User: What chemical problem does this site on a Pseudomonadota glyoxalase pose for a nanobody?

Advisor: Its strands and loops mix oily, polar and charged side chains, so a binder must cover nonpolar surface without stranding groups that prefer water. All structures and outcomes here are computed, not measured.

User: The target is: MTPNGDWTFDHVNFHVASDAPILKFFADVLGWKPGPRPAFPFSGTWLYQHDDALIHLVDAEGDQPELVFSHICFRTQQEAADVLAKVRASGMPYQVRRHPERAVAQIFVQMPGAIVLELEARLSGPLEEARDY

The starting nanobody is: QVQLVESGGGLVQPGGSLRLSCAASGFSFSYYNMYWVRQAPGKGPEWLSHMSASGSTAKYTDSVKGRFTISRDNAKNTLYLQMNSLKPDDTAVYYCVAEHPYVHELEYWGQGTQVTVSS

Backbone model:
Amino acid sequence: MTPNGDWTFDHVNFHVASDAPILKFFADVLGWKPGPRPAFPFSGTWLYQHDDALIHLVDAEGDQPELVFSHICFRTQQEAADVLAKVRASGMPYQVRRHPERAVAQIFVQMPGAIVLELEARLSGPLEEARDY
Amino acid sequence: QVQLVESGGGLVQPGGSLRLSCAASGFSFSYYNMYWVRQAPGKGPEWLSHMSASGSTAKYTDSVKGRFTISRDNAKNTLYLQMNSLKPDDTAVYYCVAEHPYVHELEYWGQGTQVTVSS
């Protein structure tokens, strides 16, 4: 049992040019295969090891490299309002979305430079800053 | 605090020109794709133009292609829209929008600047 307040790794997100070869690599080498994905307004594929969707792929539009790192996600059982208060106090740029299918908030934080973190926290009540997809 | 502040709007006669500016602060402007979006009264938003974070790619919707030019100056954290051959149908509020190229959720909007094209 993970104590309250702990963070666990959830997934790595990549953008991918629509191209079957990368899916074949994950399947053949790692044994990770497509599975269920929430109804986001953008297309993509979640790759599973057993019940864990460890890789989230988002289909790119336009001329980009075949595979580009997007962000890393950590998950907590903490309440989203409490996490958001700490993010706000940090002064880092962020945006908050309601997960389309689960009672969680997704807090996207721009780190210095190019790195983005997603913080997924429990959403038990209203959160004014959270947008829907 | 993230801010996008548009300026350069106003009243202009048909056939005239305007240059809009968008001053950005509070985020890493050079890592973001930039857009110009306009909204006329009673209409939905129209995404007019897009410029990649590096400034290497610029795209336009058909209604403005050839008349409008998007550009950015990453050293000054500023986005521009040069608007030529303006028509009454170009009358709208013009918004500057920043979106992270790989994280759609990181999106910021300015307050808008009014452009009015009339005789």

Numbering is sequential along each chain, with no antibody scheme. Replacements are in the binder, and the residues they touch are the target's.

Y108V replaces a CDR3 tyrosine resting against Gln95. Which binds more strongly, mutant or starting design?

Advisor: The starting design, by a large predicted margin. The mutant cannot be placed reliably, perhaps because valine is too short to replace the ring.

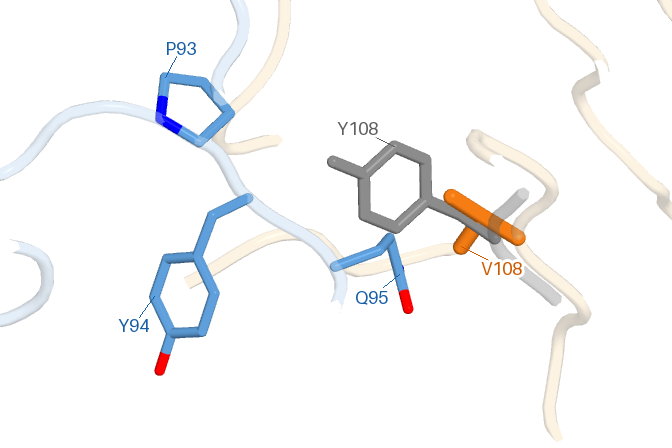
Y108V near Pro93, Tyr94 and Gln95, with the old side chain gray, the new one orange and target residues blue. Dashes in these pictures mark polar contacts in a single prediction; some don't hold up in repeat predictions, and the text doesn't count them.

User: Binder Glu105 touches Arg97 and target Phe108 and hydrogen-bonds to Tyr133. Will E105I engage the target more strongly?

Advisor: No, less strongly in the prediction. Isoleucine keeps the first two partners but loses Tyr133, and binder Tyr108 leaves Gln95. This polar spot probably suits an acid better.

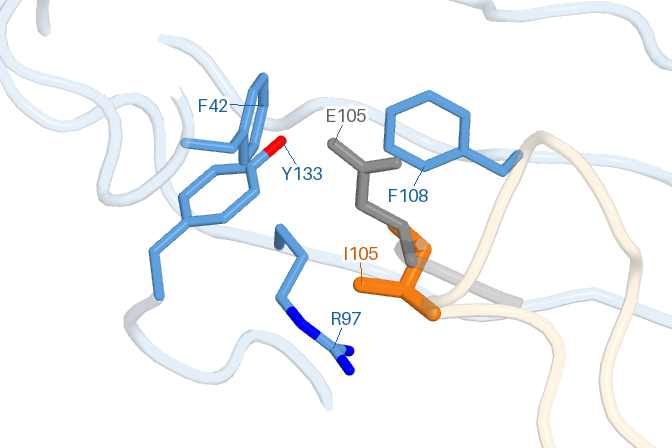
E105I near target Arg97, Phe108 and Tyr133.

User: What's the verdict on Y108F, at the tyrosine beside Gln95?

Advisor: Favorable: stronger predicted binding, so this becomes the working design. Phenylalanine still meets Gln95, suggesting that the ring matters and the hydroxyl is dispensable.

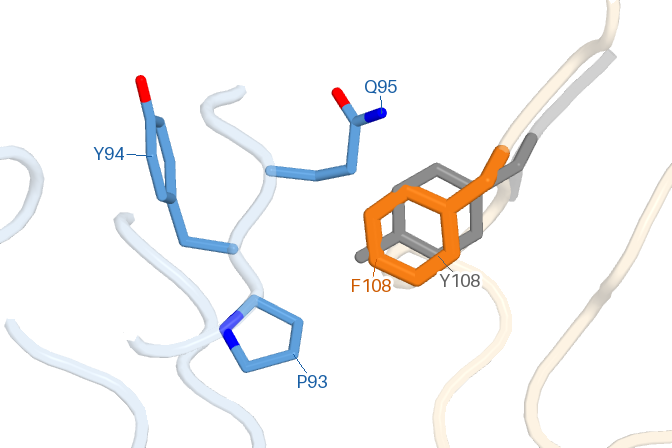
Y108F near Pro93, Tyr94 and Gln95.

User: Ser28 in CDR1 grazes Gly113. Does S28K make the binder stickier?

Advisor: No, about equally sticky as modelled, so serine stays. Lysine finds no lasting partner, and gains and losses elsewhere may cancel.

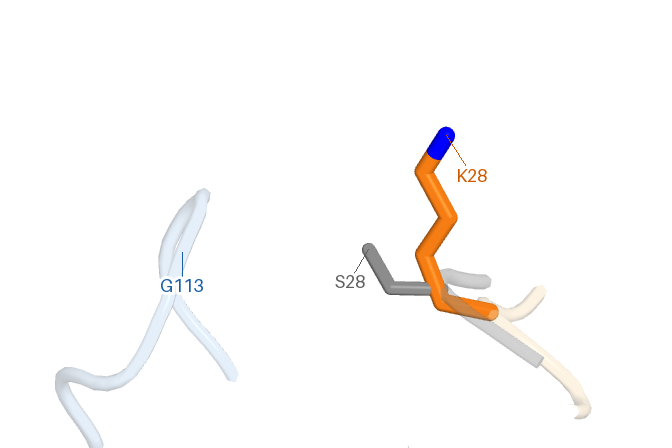
S28K near Gly113.

User: His104 in CDR3 lies against His15. Is the H104W mutant stronger than the working design?

Advisor: Yes, it is predicted stronger and carries forward. Tryptophan keeps His15 and adds Phe42 and Val58, probably burying more nonpolar surface. Backbone hydrogen bonds to Gln64 and Arg97 also appear elsewhere.

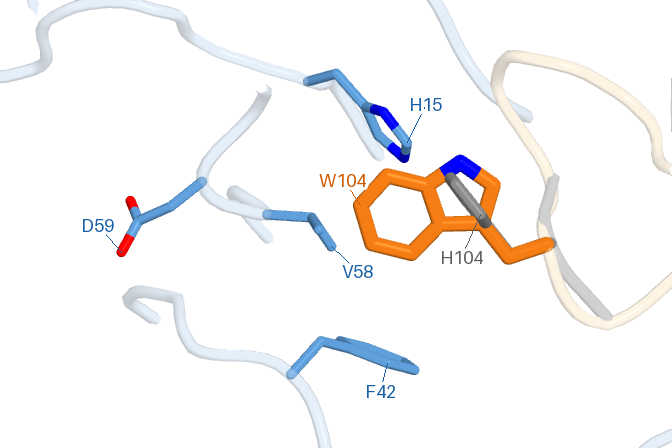
H104W near His15, Phe42 and Val58.

User: Binder Tyr32 hydrogen-bonds to Gln110, while Pro101 and Glu107 make backbone hydrogen bonds to Gln64 and Gln95, respectively. Is the Y32F, P101E, E107D mutant predicted to be better?

Advisor: Yes, predicted better, and all three join the working design. Phe32 leans on Gln110, while Glu101 only brushes His15 and Gln64. Asp107 adds a hydrogen bond to Gln95 and salt bridges to Arg97 and Arg131. No single replacement can take the credit.

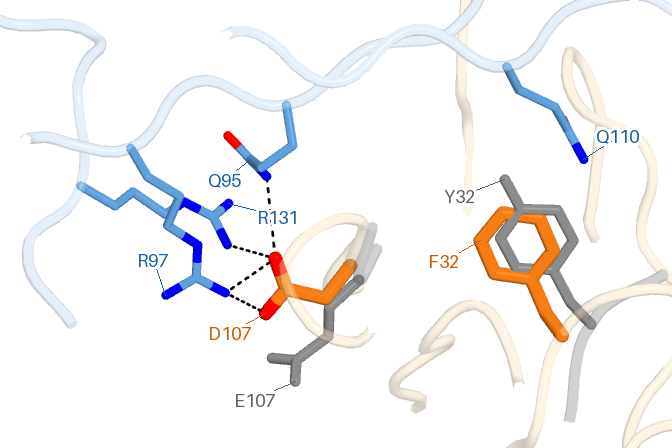
E107D and Y32F near Gln95, Arg97, Gln110 and Arg131.

User: Binder Leu106 nestles among target Tyr94, Gln95, Phe108, Gln110 and Val116. How does L106D rank against the working design?

Advisor: The working design is predicted to bind far more strongly. No dependable complex emerges, probably because burying a charge in this largely oily pocket is costly.

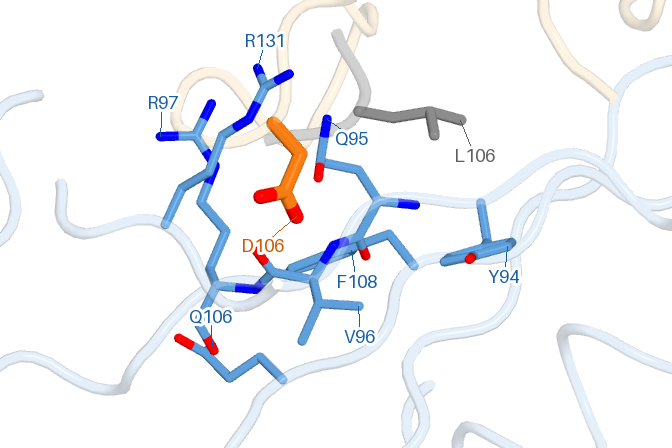
L106D overlaid near target Tyr94, Gln95 and Phe108.

User: Will L106P, in that same pocket, engage the target more strongly?

Advisor: No, far less strongly by prediction, again with an uncertain placement. Proline lacks leucine's reach and may distort the loop.

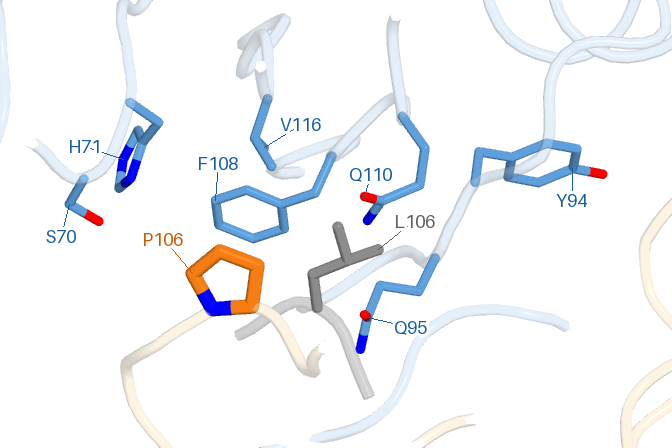
L106P near target Tyr94, Phe108 and Val116.

User: Binder Asp107 bonds to Gln95, Arg97 and Arg131. What's the verdict on D107E?

Advisor: Indifferent: no real predicted change, so aspartate stays. Glutamate keeps the backbone bond to Gln95 and the Arg97 salt bridge, which apparently suffice.

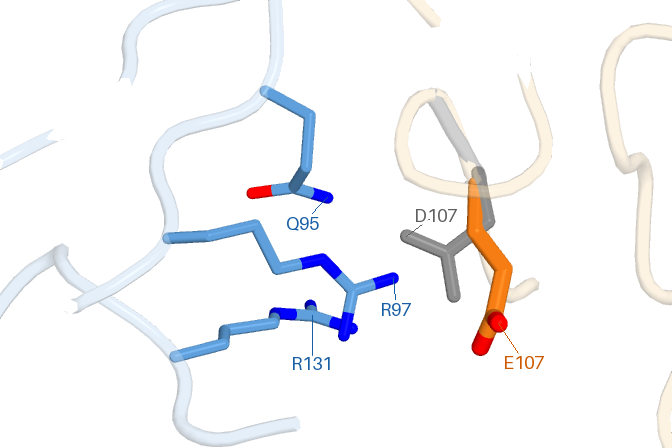
D107E near Gln95, Arg97 and Arg131.

User: Binder Phe108 now rests on Pro93 and Tyr94. Does F108M make the binder stickier?

Advisor: No, less sticky as modelled. Methionine only skims Pro93, and binder Leu106 loses target Phe108. A flat ring seems to fit better than a flexible chain.

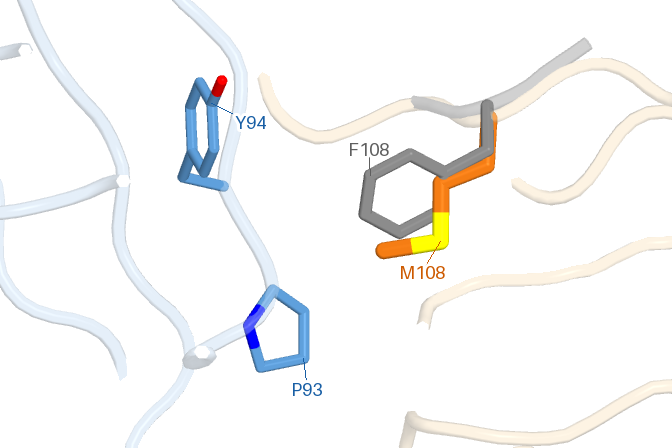
F108M near Pro93 and Tyr94.

User: Binder Val103 sits against target Ser70, His71, Phe108 and Val116. Is the V103L mutant stronger?

Advisor: No, it is predicted far weaker. Leucine keeps all but Ser70, and binder Leu106 loses Gln110. These small shifts hardly explain the drop, though the space may be too tight for a larger residue.

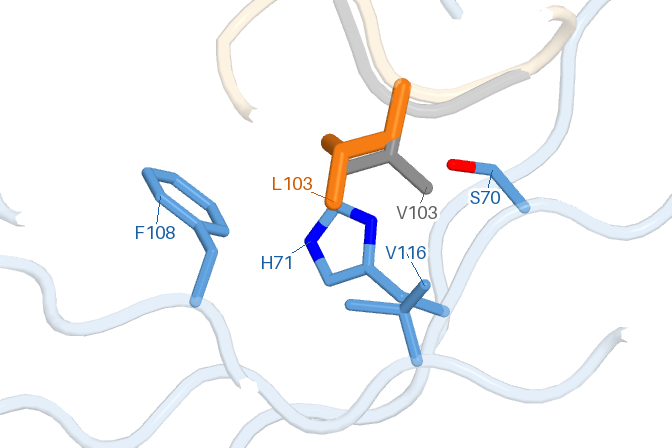
V103L near target Ser70, His71, Phe108 and Val116.

User: Binder Phe32 leans on Gln110. Is the F32H mutant predicted to be better?

Advisor: No, predicted far worse. Histidine holds no stable contact, and the nanobody shifts on the target. A smaller, more polar ring may support CDR1 poorly.

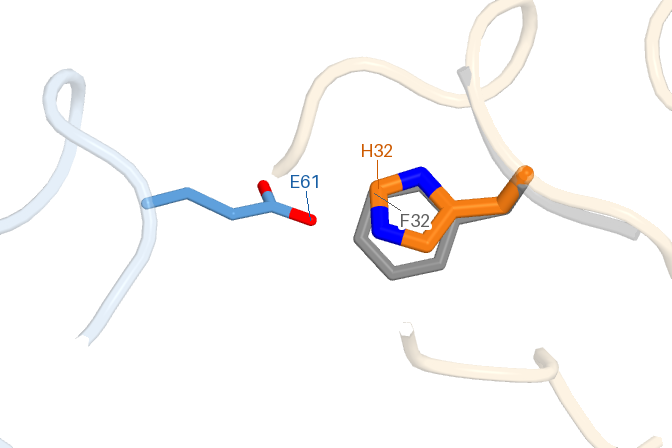
F32H overlaid with target Glu61.

User: Binder Trp104 covers His15, Phe42, Val58 and Glu61. How does W104Y rank against the working design?

Advisor: They look equivalent in the prediction, so tryptophan stays. Tyrosine covers the first three and hydrogen-bonds to the Glu61 backbone. Either large ring seems adequate.

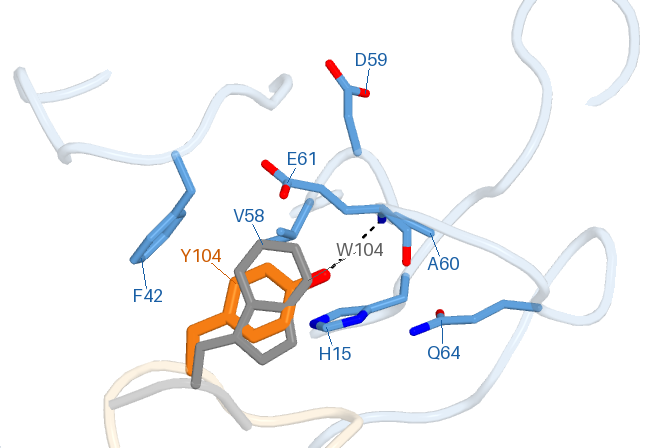
W104Y near His15, Phe42, Val58 and Glu61.

User: Binder Gly26 grazes Pro93, Tyr31 lies on Gly113 and Ala114, and Val103 sits by Ser70 and His71. Will G26S, Y31P and V103I together engage the target more strongly?

Advisor: No, far less strongly, the prediction says. Ser26 still grazes Pro93, and Ile103 keeps valine's partners, but Pro31 leaves its patch and merely brushes Gln110. Backbone bonds to Gln110, Ser70 and Arg97 vanish elsewhere. Proline or crowding could be responsible, but their effects cannot be separated.

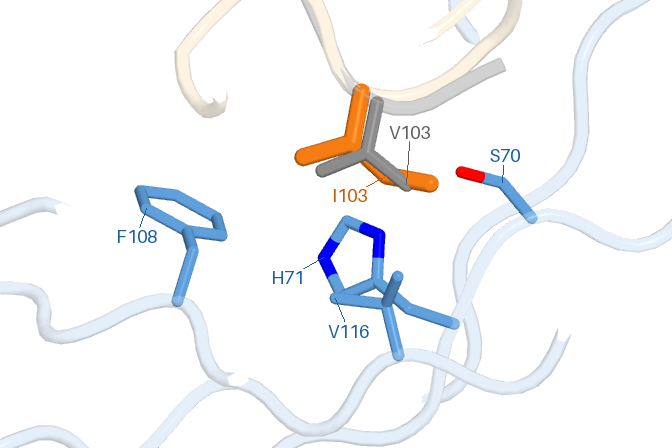
V103I near target Ser70, His71, Phe108 and Val116.

User: Binder Gly26 grazes Pro93, Phe27 rests on it, and Leu106 fills the pocket by Tyr94. What's the verdict on G26E, F27L and L106V together?

Advisor: Unfavorable: weaker predicted binding. Glu26 still only skims Pro93, Leu27 loses its hold, and Val106 retains just target Phe108. Lost packing is plausible, though no replacement is isolated.

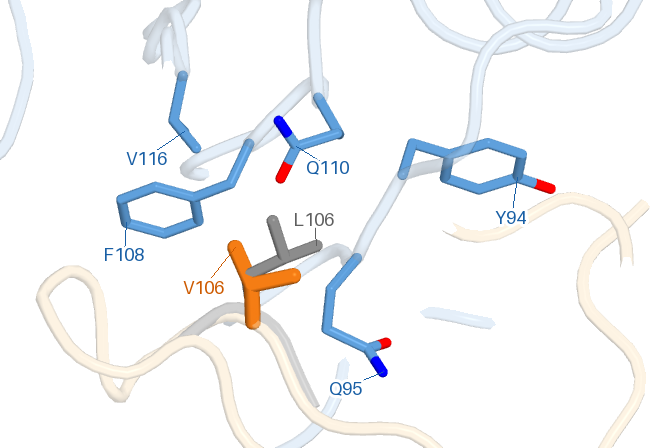
L106V near target Tyr94, Phe108 and Val116.

User: Binder Ser28 now makes a backbone hydrogen bond to Gln110, Tyr31 covers Gly113 and Ala114, and Asp107 pairs with Arg97 and Arg131. Do S28R, Y31F and D107N make the binder stickier?

Advisor: No, far less sticky as modelled. Arg28 and Phe31 preserve the old contacts, but Asn107 keeps only the backbone bond to Gln95. Losing the salt bridges is a likely cause, unproven in this combination.

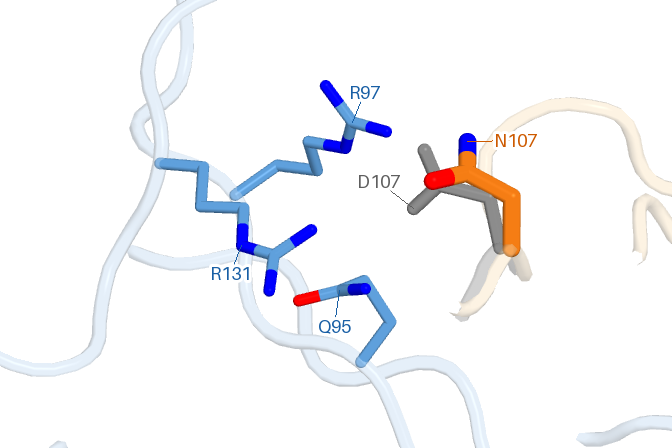
D107N near Gln95, Arg97 and Arg131.

User: L106M alters the leucine in the pocket by Tyr94 and Val116. Is this mutant stronger?

Advisor: No, it is predicted equivalent, so leucine stays. Methionine loses Gln95 but reaches Pro93 and Val109. A long nonpolar chain apparently fills the pocket either way.

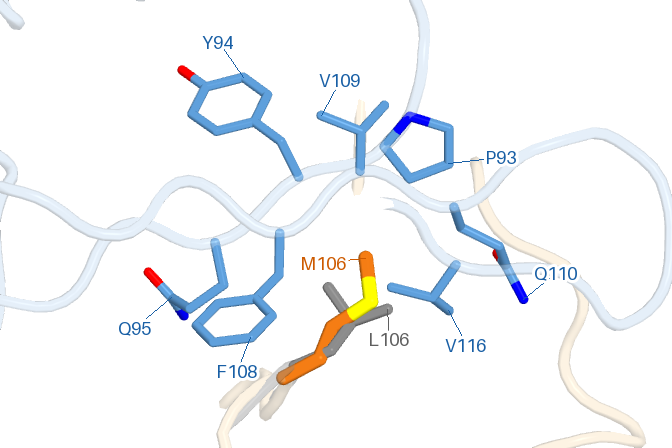
L106M near target Pro93, Tyr94, Phe108, Val109 and Val116.

User: Binder Tyr31 covers Gly113 and Ala114. Is the Y31R mutant predicted to be better?

Advisor: No, predicted worse. Arginine touches only Ala114, and binder Tyr102 loses Gln64. These small target residues probably suit a flat ring better than a charged chain.

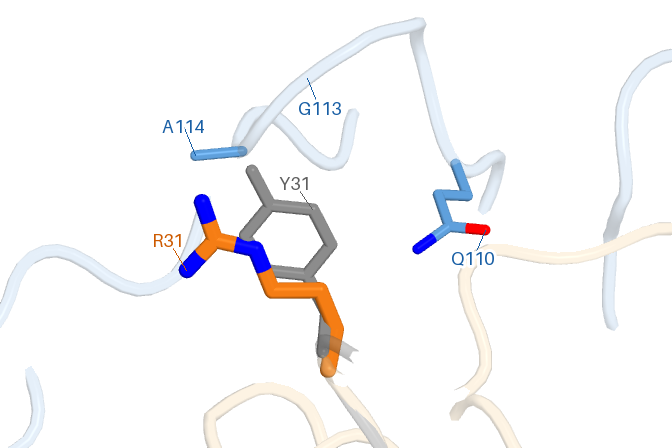
Y31R near Gln110, Gly113 and Ala114.

User: Which design comes out best?

Advisor: The one carrying Y32F, P101E, H104W, E107D and Y108F. It is predicted to bind far better than the start, with a confidently modelled interface.

Its sequence is: QVQLVESGGGLVQPGGSLRLSCAASGFSFSYFNMYWVRQAPGKGPEWLSHMSASGSTAKYTDSVKGRFTISRDNAKNTLYLQMNSLKPDDTAVYYCVAEHEYVWELDFWGQGTQVTVSS

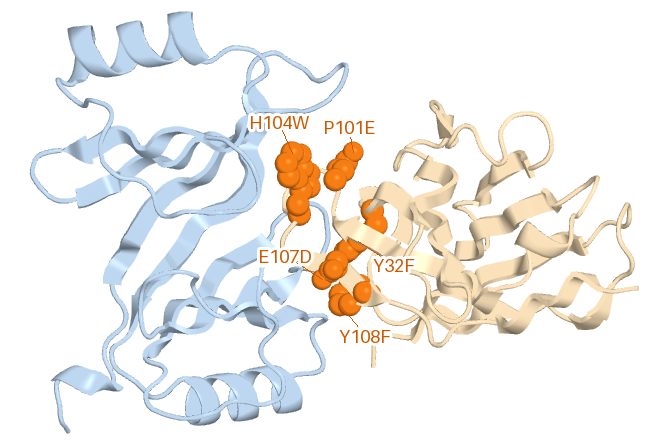
The final complex, with the target pale blue, the binder pale orange and side chains that differ from the start as orange spheres.

User: What does this target want from a binder?

Advisor: The predictions favor an interface carried by CDR3. Binder position 106 suits leucine or methionine, reaching into the pocket by target Tyr94, Phe108 and Val116, while 103 suits compact valine. Position 104 favors tryptophan or tyrosine over Phe42 and Val58, and 108 favors phenylalanine beside Pro93. Near Arg97, glutamate suits 105, and either acid suits 107. Binder Tyr102 supplies backbone hydrogen bonds to His15 and Ser70, though its side chain is untested. CDR1 appears to help through aromatic rings at 31, 32 and possibly 27.

The predictions disfavor aspartate or proline at 106, leucine at 103, isoleucine at 105, valine or methionine at 108, histidine at 32 and arginine at 31. Less certainly, they also argue against removing the charge at 107.